The target is ubiquitin-conjugating enzyme E2 G2.

Target sequence: MAGSALRRLMAEYKQLTLNPPEGIVAGPISEDNFFEWEALITGPEGTCFEGGVFPAKLIFPPDYPLSPPKMKFTCEMFHPNIFADGRVCISILHAPGDDPMGYELSAERWSPVQSVEKILLSVVSMLAGKFPASNLSLIPWL

Starting binder sequence: DLLRTVKKGIERFDEYVREGYSYDEAEEIVLREFREEIDRLEGVNPEKAYRVMKKVLRNLNRQAQ

Folding the sequences together gives this model.
């Protein structure tokens, strides 16, 4: 189980490195531990995040990709889907049946066909204000 | 790797600004200095990697203004 998770994470890292999305770079913090990554995400133009470079950490479970990673910004972020401690709360990071924010009705959830790249692109979409208002029913205010 | 290289670029940008270069000058210098290192990275598309560095530094430049 851990061996297949490692092979998947190595394959995803290779793809992300070869073809990084614009303004996103991510990878394991150390080659000795592929279950802990850092990402640098640039803020979308036309938002209050414009001109920002935002570091985040991803922690992968041993059964990845069956379970999603946890994601946390390591800088201060003020956003309805980001807790004060930096934890990111968007639907793609939650499997079906794990619905603390009421995502059930309309939002794409975690499944093994998702990827780190899709998570990161979803975060950029979140910062750009492209999530439905229903995803904000529980707002993590300061 | 690419993440580490981008982090080094950020560090160099901040250093040039502290030394008195304008933000535009710092961005240009760092991009020029890191061209060879980016080209030497294995397993990356050099053009795409350079664009990631450029976007990151451009954002730092605009944040400072």

All structures and binding effects described here were computed by a prediction model, not measured in a laboratory.

The first variant put valine in place of the binder's Leu3 and methionine in place of Gln63, and was predicted to be very harmful relative to the starting design. Leu3, in helix 1, had rested on the target's Val25, Glu38 and Leu40, and Gln63, in helix 3, on target Gly51. Valine may have been too short to span that strand surface, but no reliable pose emerged to show it.

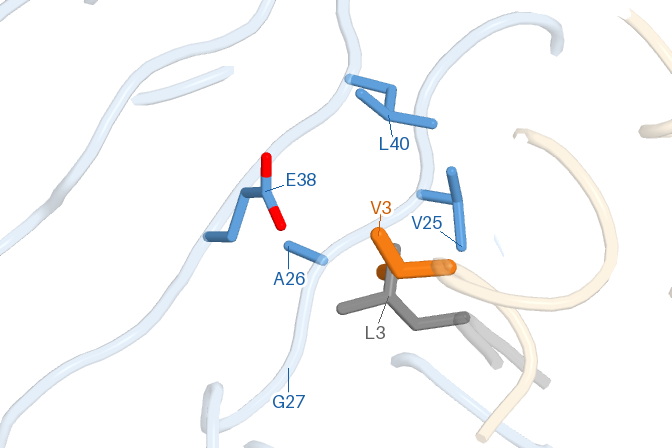
Valine in place of Leu3 near target Val25, Glu38 and Leu40, with the old side chain gray, the new one orange and the target's residues blue. In every panel, a dashed line is a polar contact in that particular model; a bond that most other predictions lack is treated as absent in the text.

Threonine in place of the binder's Asn45, with aspartate in place of Val56, was also predicted to do great harm. Asn45, in a loop, had formed a backbone hydrogen bond with target Leu18, while Val56, in helix 3, had lain against target Val53. The model could not place this variant confidently, perhaps because aspartate brought a charge to a nonpolar contact.

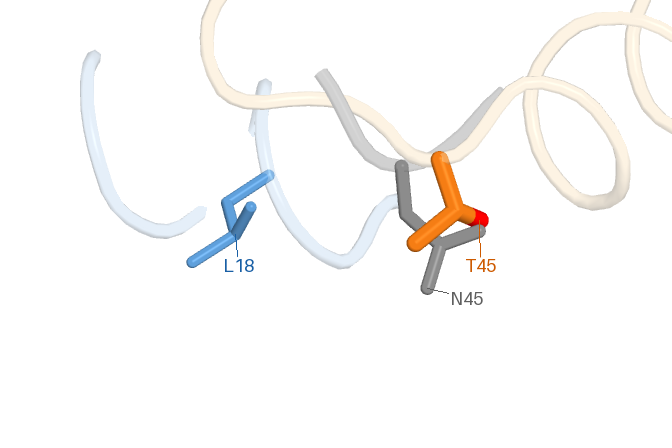
Threonine in place of Asn45 beside target Leu18, with the variant laid onto the earlier design's pose.

For glutamate in place of the binder's Leu2 and proline in place of Asn45, the prediction was severely harmful. Leu2 had covered target Pro20 and Val25, a greasy patch ill suited to a carboxylate. Proline lacks a backbone NH and could have disturbed the loop's bond to target Leu18. With the pose uncertain, both explanations remained conjecture.

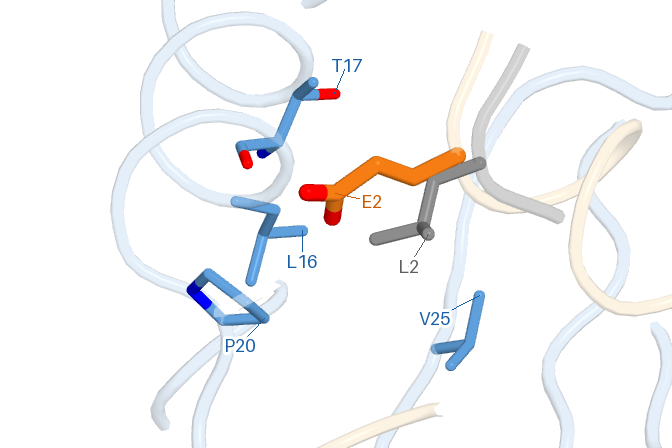
Glutamate in place of Leu2 near target Pro20 and Val25.

Tyrosine in place of the binder's Lys55, together with arginine in place of Gln63, was predicted to be strongly harmful. Tyrosine kept the lysine's contacts with target Gly23 and Thr42 and reached Glu22, but could not reproduce its salt bridge to Glu45. Arginine still lay on target Gly51. Binder Val52 and Val56 lost their contacts with target Val25 and Val53, respectively, suggesting that helix 3 sat less snugly.

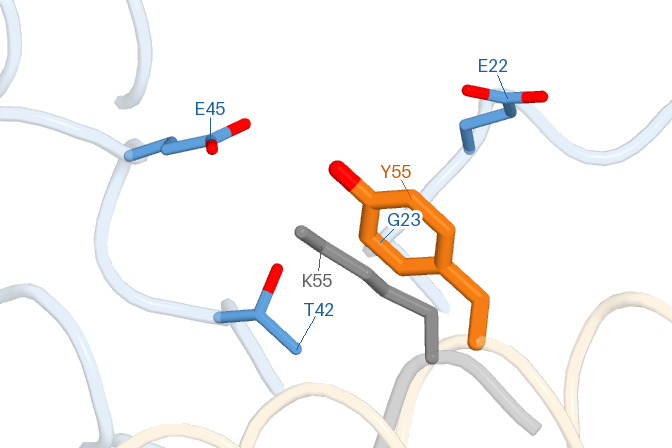
Tyrosine in place of Lys55 among target Glu22, Gly23, Thr42 and Glu45.

Serine in place of the binder's Asp1 and isoleucine in place of Val56 were predicted to be helpful together. Serine, like aspartate, only grazed target Tyr13, and it also brushed Glu31. Isoleucine stayed on target Val53, where its extra carbon may have filled space better, although the pairing left the credit unsettled. Binder Leu2 lost target Pro20, and Asn45 lost its backbone bond to target Leu18. Both mutations were carried forward in the new best design so far.

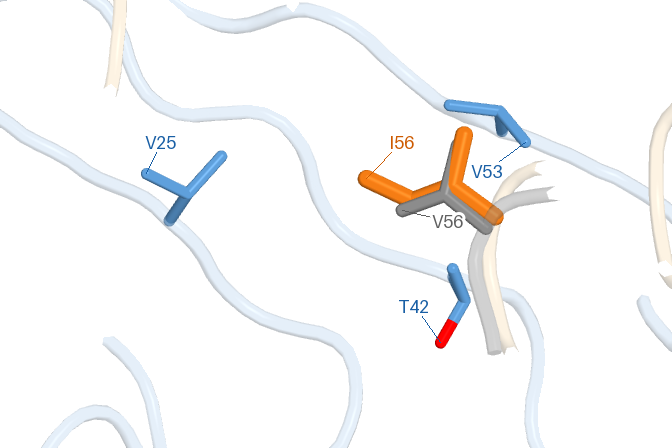
Isoleucine in place of Val56 near target Val25, Thr42 and Val53.

On that background, leucine in place of the binder's Lys7 and threonine in place of Val52 were predicted to be very harmful. Position 7, in helix 1, traded a salt bridge to target Glu38 for contact with Leu40. Position 52, in helix 3, moved from target Pro20 and Val25 to Gly23. Binder Lys55 also lost its bridge to target Glu45. The lost charge pairs probably outweighed a new contact between binder Val44 and target Thr17.

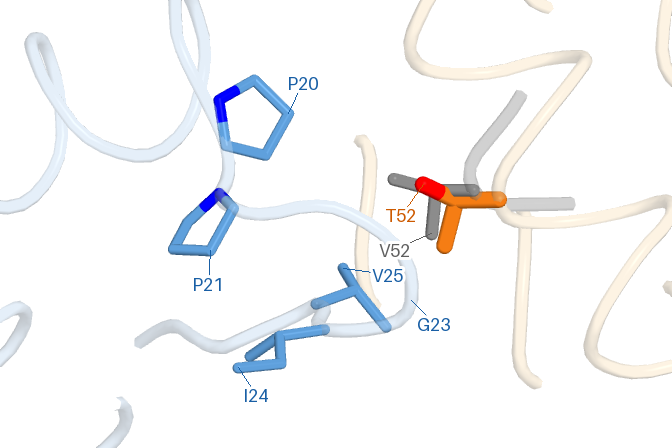
Threonine in place of Val52 near target Pro20, Gly23 and Val25.

The next variant, with methionine in place of the binder's Val6 and asparagine in place of Arg62, was predicted to be highly harmful. Methionine kept valine's contact with target Val25. The short, neutral asparagine, however, gave up arginine's salt bridge to target Glu50 and found no lasting partner, a plausible source of the damage. Binder Lys55 also came away from target Gly23.

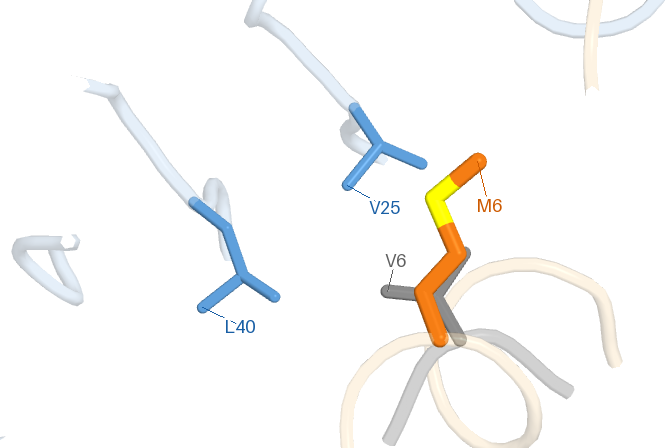
Methionine in place of Val6 beside target Val25 and Leu40.

Great harm was predicted for arginine in place of the binder's Lys55 combined with threonine in place of Ile56. Arginine remained on target Gly23 and Thr42 and hydrogen-bonded to Thr42, but switched its salt bridge from Glu45 to Glu22. Threonine still touched target Val53, and binder Val44 gained target Thr17. Despite the added contacts, the changed charge partner or the smaller, more polar residue at 56 may have been costly.

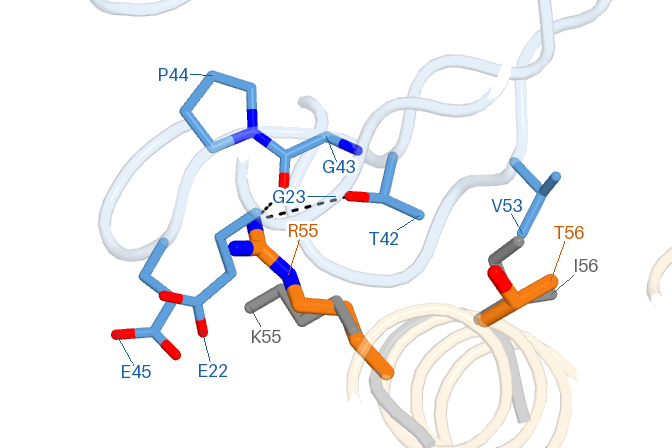
Arginine in place of Lys55 and threonine in place of Ile56, near target Glu22, Thr42, Glu45 and Val53.

Asparagine in place of the binder's Leu3, again with arginine in place of Lys55, was predicted to be severely harmful. No dependable pose was found. In the best design so far, Leu3 spanned target Val25, Gly27, Glu38 and Leu40, a largely nonpolar footprint that an amide would probably cover poorly. Lys55's pairing with target Glu45 was also at stake.

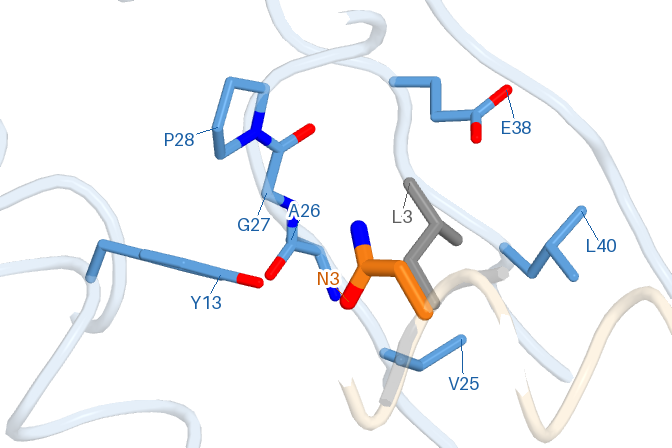
Asparagine in place of Leu3 near target Val25, Gly27, Glu38 and Leu40.

With phenylalanine in place of the binder's Ser1 and histidine in place of Gln63, the variant was predicted to be very harmful. Phenylalanine made a backbone hydrogen bond to target Tyr13, which serine had only skimmed. Histidine brushed target Gly51, where glutamine had lightly touched both Gly51 and Gly52. These small changes did not explain so large a loss.

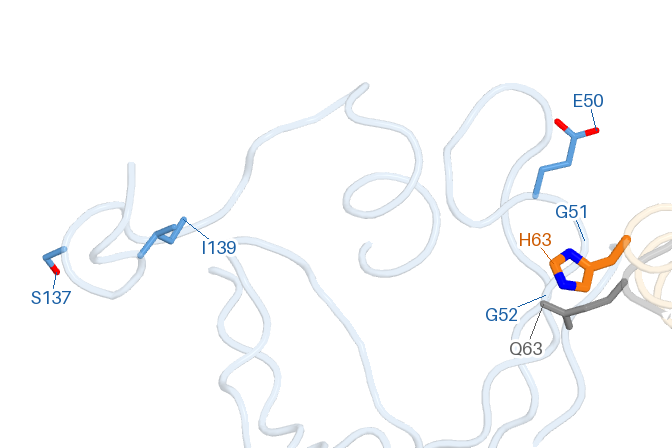
Histidine in place of Gln63 near target Glu50, Gly51 and Gly52.

Isoleucine in place of the binder's Leu3 and threonine in place of Gln63 were predicted to be harmful, though less so than the other rejected pairs had been. Isoleucine kept target Val25 and Glu38 and added Ala26, but let go of Gly27 and Leu40. Threonine gained a hydrogen bond to the backbone of target Gly51. Leucine's shape may therefore have mattered as well as its hydrophobicity.

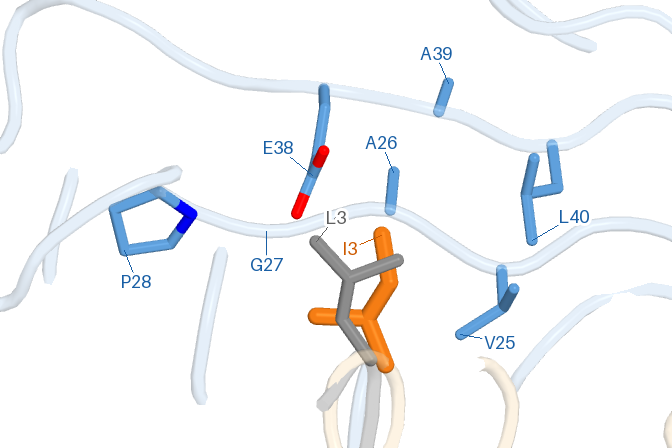
Isoleucine in place of Leu3 near target Val25, Ala26, Gly27, Glu38 and Leu40.

Threonine in place of the binder's Gly43, alongside asparagine in place of Ile56, was predicted to do serious harm. The pose became unreliable. Gly43 had bonded backbone to backbone with target Leu18, and a branched residue might have strained that loop. Asparagine also put a polar group against target Val53, as aspartate and threonine had in earlier unfavorable variants.

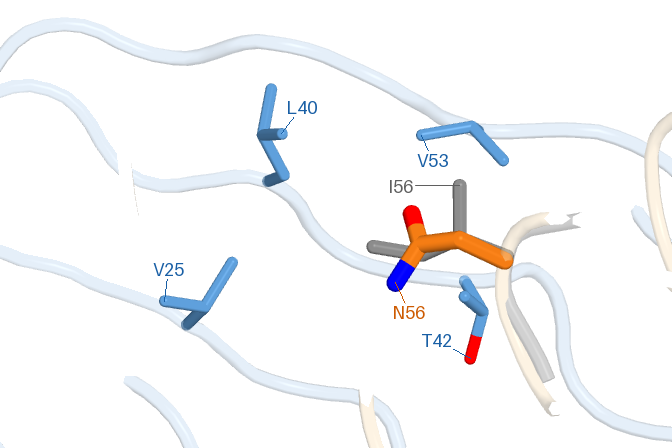
Asparagine in place of Ile56 near target Val25, Thr42 and Val53.

The prediction for proline in place of the binder's Glu11 and tyrosine in place of Asn59 was strongly harmful. Glu11 had no steady partner on the target, but proline could have kinked helix 1. Asn59, in helix 3, had nestled against target Gly51 and hydrogen-bonded to the Gly52 backbone, a close fit that a bulky ring might spoil. There was no trustworthy pose to distinguish these possibilities.

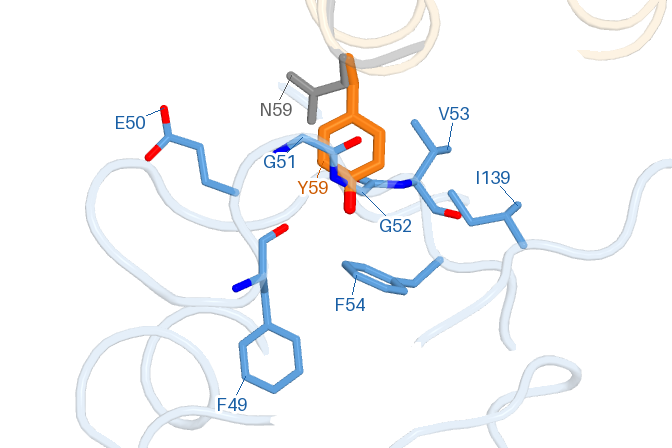
Tyrosine in place of Asn59 near target Gly51 and Gly52, with the variant laid onto the earlier design's pose.

Threonine in place of the binder's Val52, with valine in place of Ile56, was predicted to be very harmful. Threonine held target Val25 but lost Pro20, the restored valine still met target Val53, and binder Val44 picked up target Thr17. Both mutations reduced the nonpolar surface of helix 3, which may have loosened its fit.

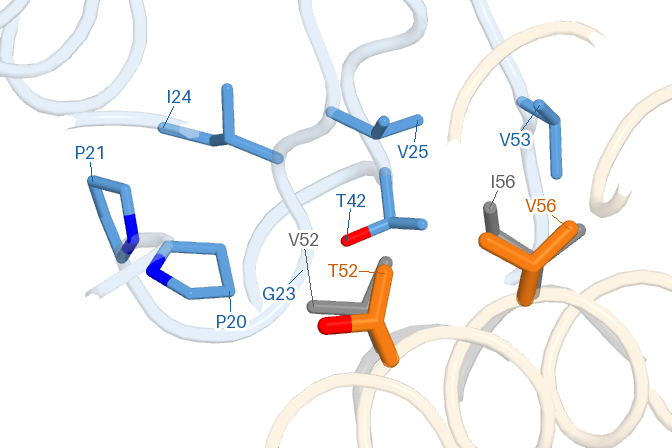
Threonine in place of Val52 and valine in place of Ile56, near target Pro20, Val25 and Val53.

A variant with phenylalanine in place of the binder's Ser1 and leucine in place of Asn45 was predicted to be highly harmful. Phenylalanine again made its backbone bond to target Tyr13, while leucine only grazed target Leu18, against which asparagine had packed. Poorer loop contact might have contributed, but so might the phenylalanine, which appeared in both this and an earlier rejected variant.

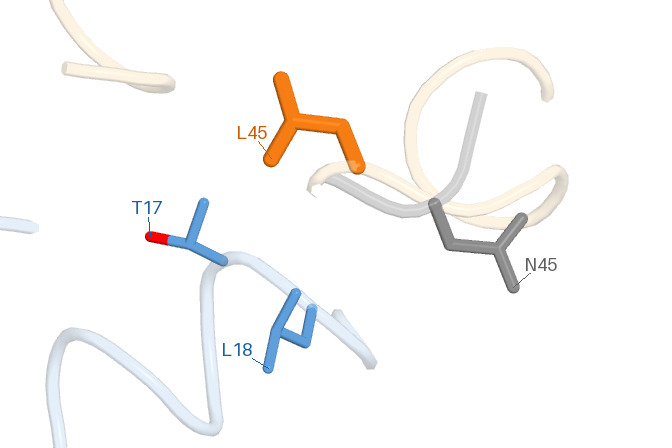
Leucine in place of Asn45 beside target Thr17 and Leu18.

Asparagine in place of the binder's Asp14 and asparagine in place of Leu60 were predicted to be very helpful. Position 14, in helix 1, had no steady target contact before or after. Asn60, in helix 3, only brushed target Val53, on which leucine had rested. Nearby, however, binder Ile56 gained target Val25, Asn59 packed onto target Gly52, and Arg62 onto target Gly51. Removing leucine may have let the helix settle closer, though an effect of the lost charge at 14 could not be excluded. This became the best design so far.

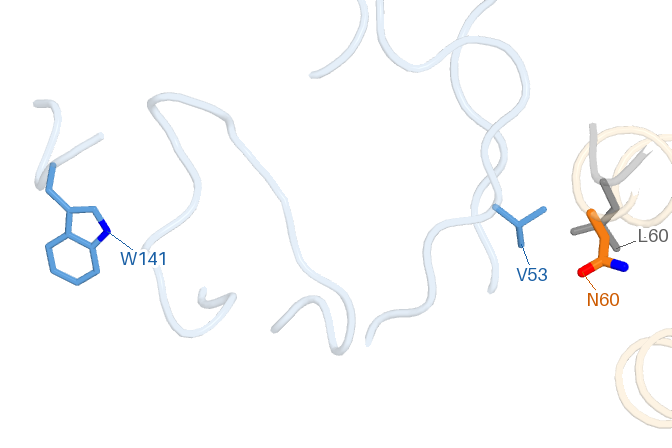
Asparagine in place of Leu60 near target Val53 and Trp141.

Against that design, isoleucine in place of the binder's Lys7 and histidine in place of Val52 were predicted to be severely harmful. The model found no convincing pose. Isoleucine could not retain lysine's salt bridge to target Glu38, and histidine was probably too large or too polar for valine's seat on target Pro20.

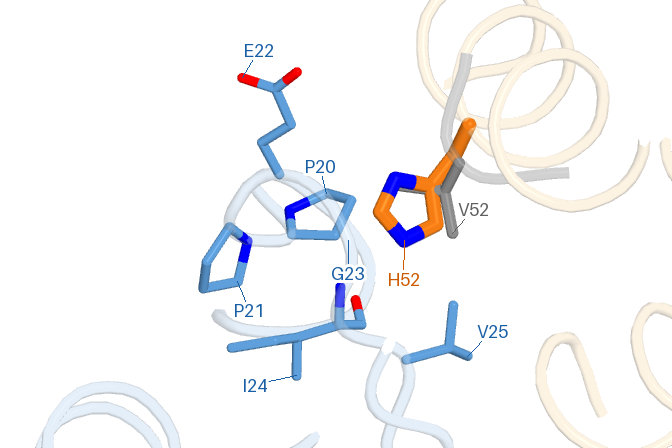
Histidine in place of Val52 near target Pro20, Gly23 and Val25.

The best design overall carried serine in place of Asp1, asparagine in place of Asp14, isoleucine in place of Val56 and asparagine in place of Leu60. It was predicted to be a large improvement on the start, with a confidently modelled interface.

Final binder sequence: SLLRTVKKGIERFNEYVREGYSYDEAEEIVLREFREEIDRLEGVNPEKAYRVMKKILRNNNRQAQ

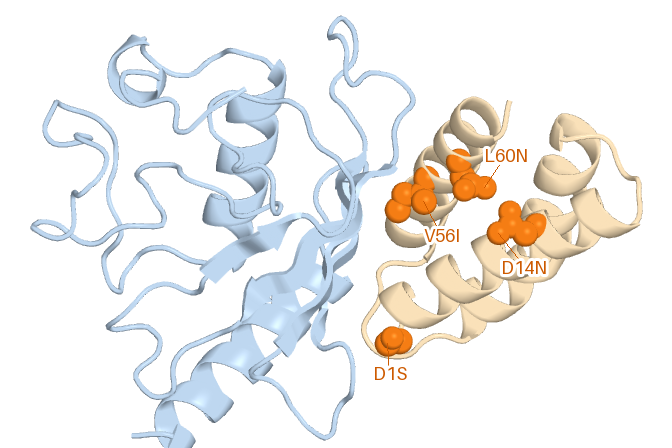
The whole final complex, with the target pale blue, the binder pale orange and the side chains that differ from the start shown as orange spheres.

Because mutations always came in pairs, the preferences at single positions remained inferences. The predictions favored a nonpolar core, with binder Leu2, Leu3, Val6 and Ile56 gathered around target Val25, Leu3 extending to target Leu40, Ile56 to target Val53, and Val52 on target Pro20. Around it they favored positive side chains facing the target's glutamates: Lys7 for Glu38, Lys55 for Glu45 and Arg62 for Glu50. Hydrogen bonds completed the modelled interface, from binder Gly43 to the target's Leu18 backbone, Lys48 to its Asn19, and the amides of Asn59 and Gln63 to its Gly52 and Val53 backbone. At binder position 60, the favored design had an asparagine making only light contact. The predictions argued against polar residues at binder positions 2, 3, 52 and 56, removal or rerouting of the salt bridges, aromatic rings at 1 and 59, and proline in helix 1 or at 45.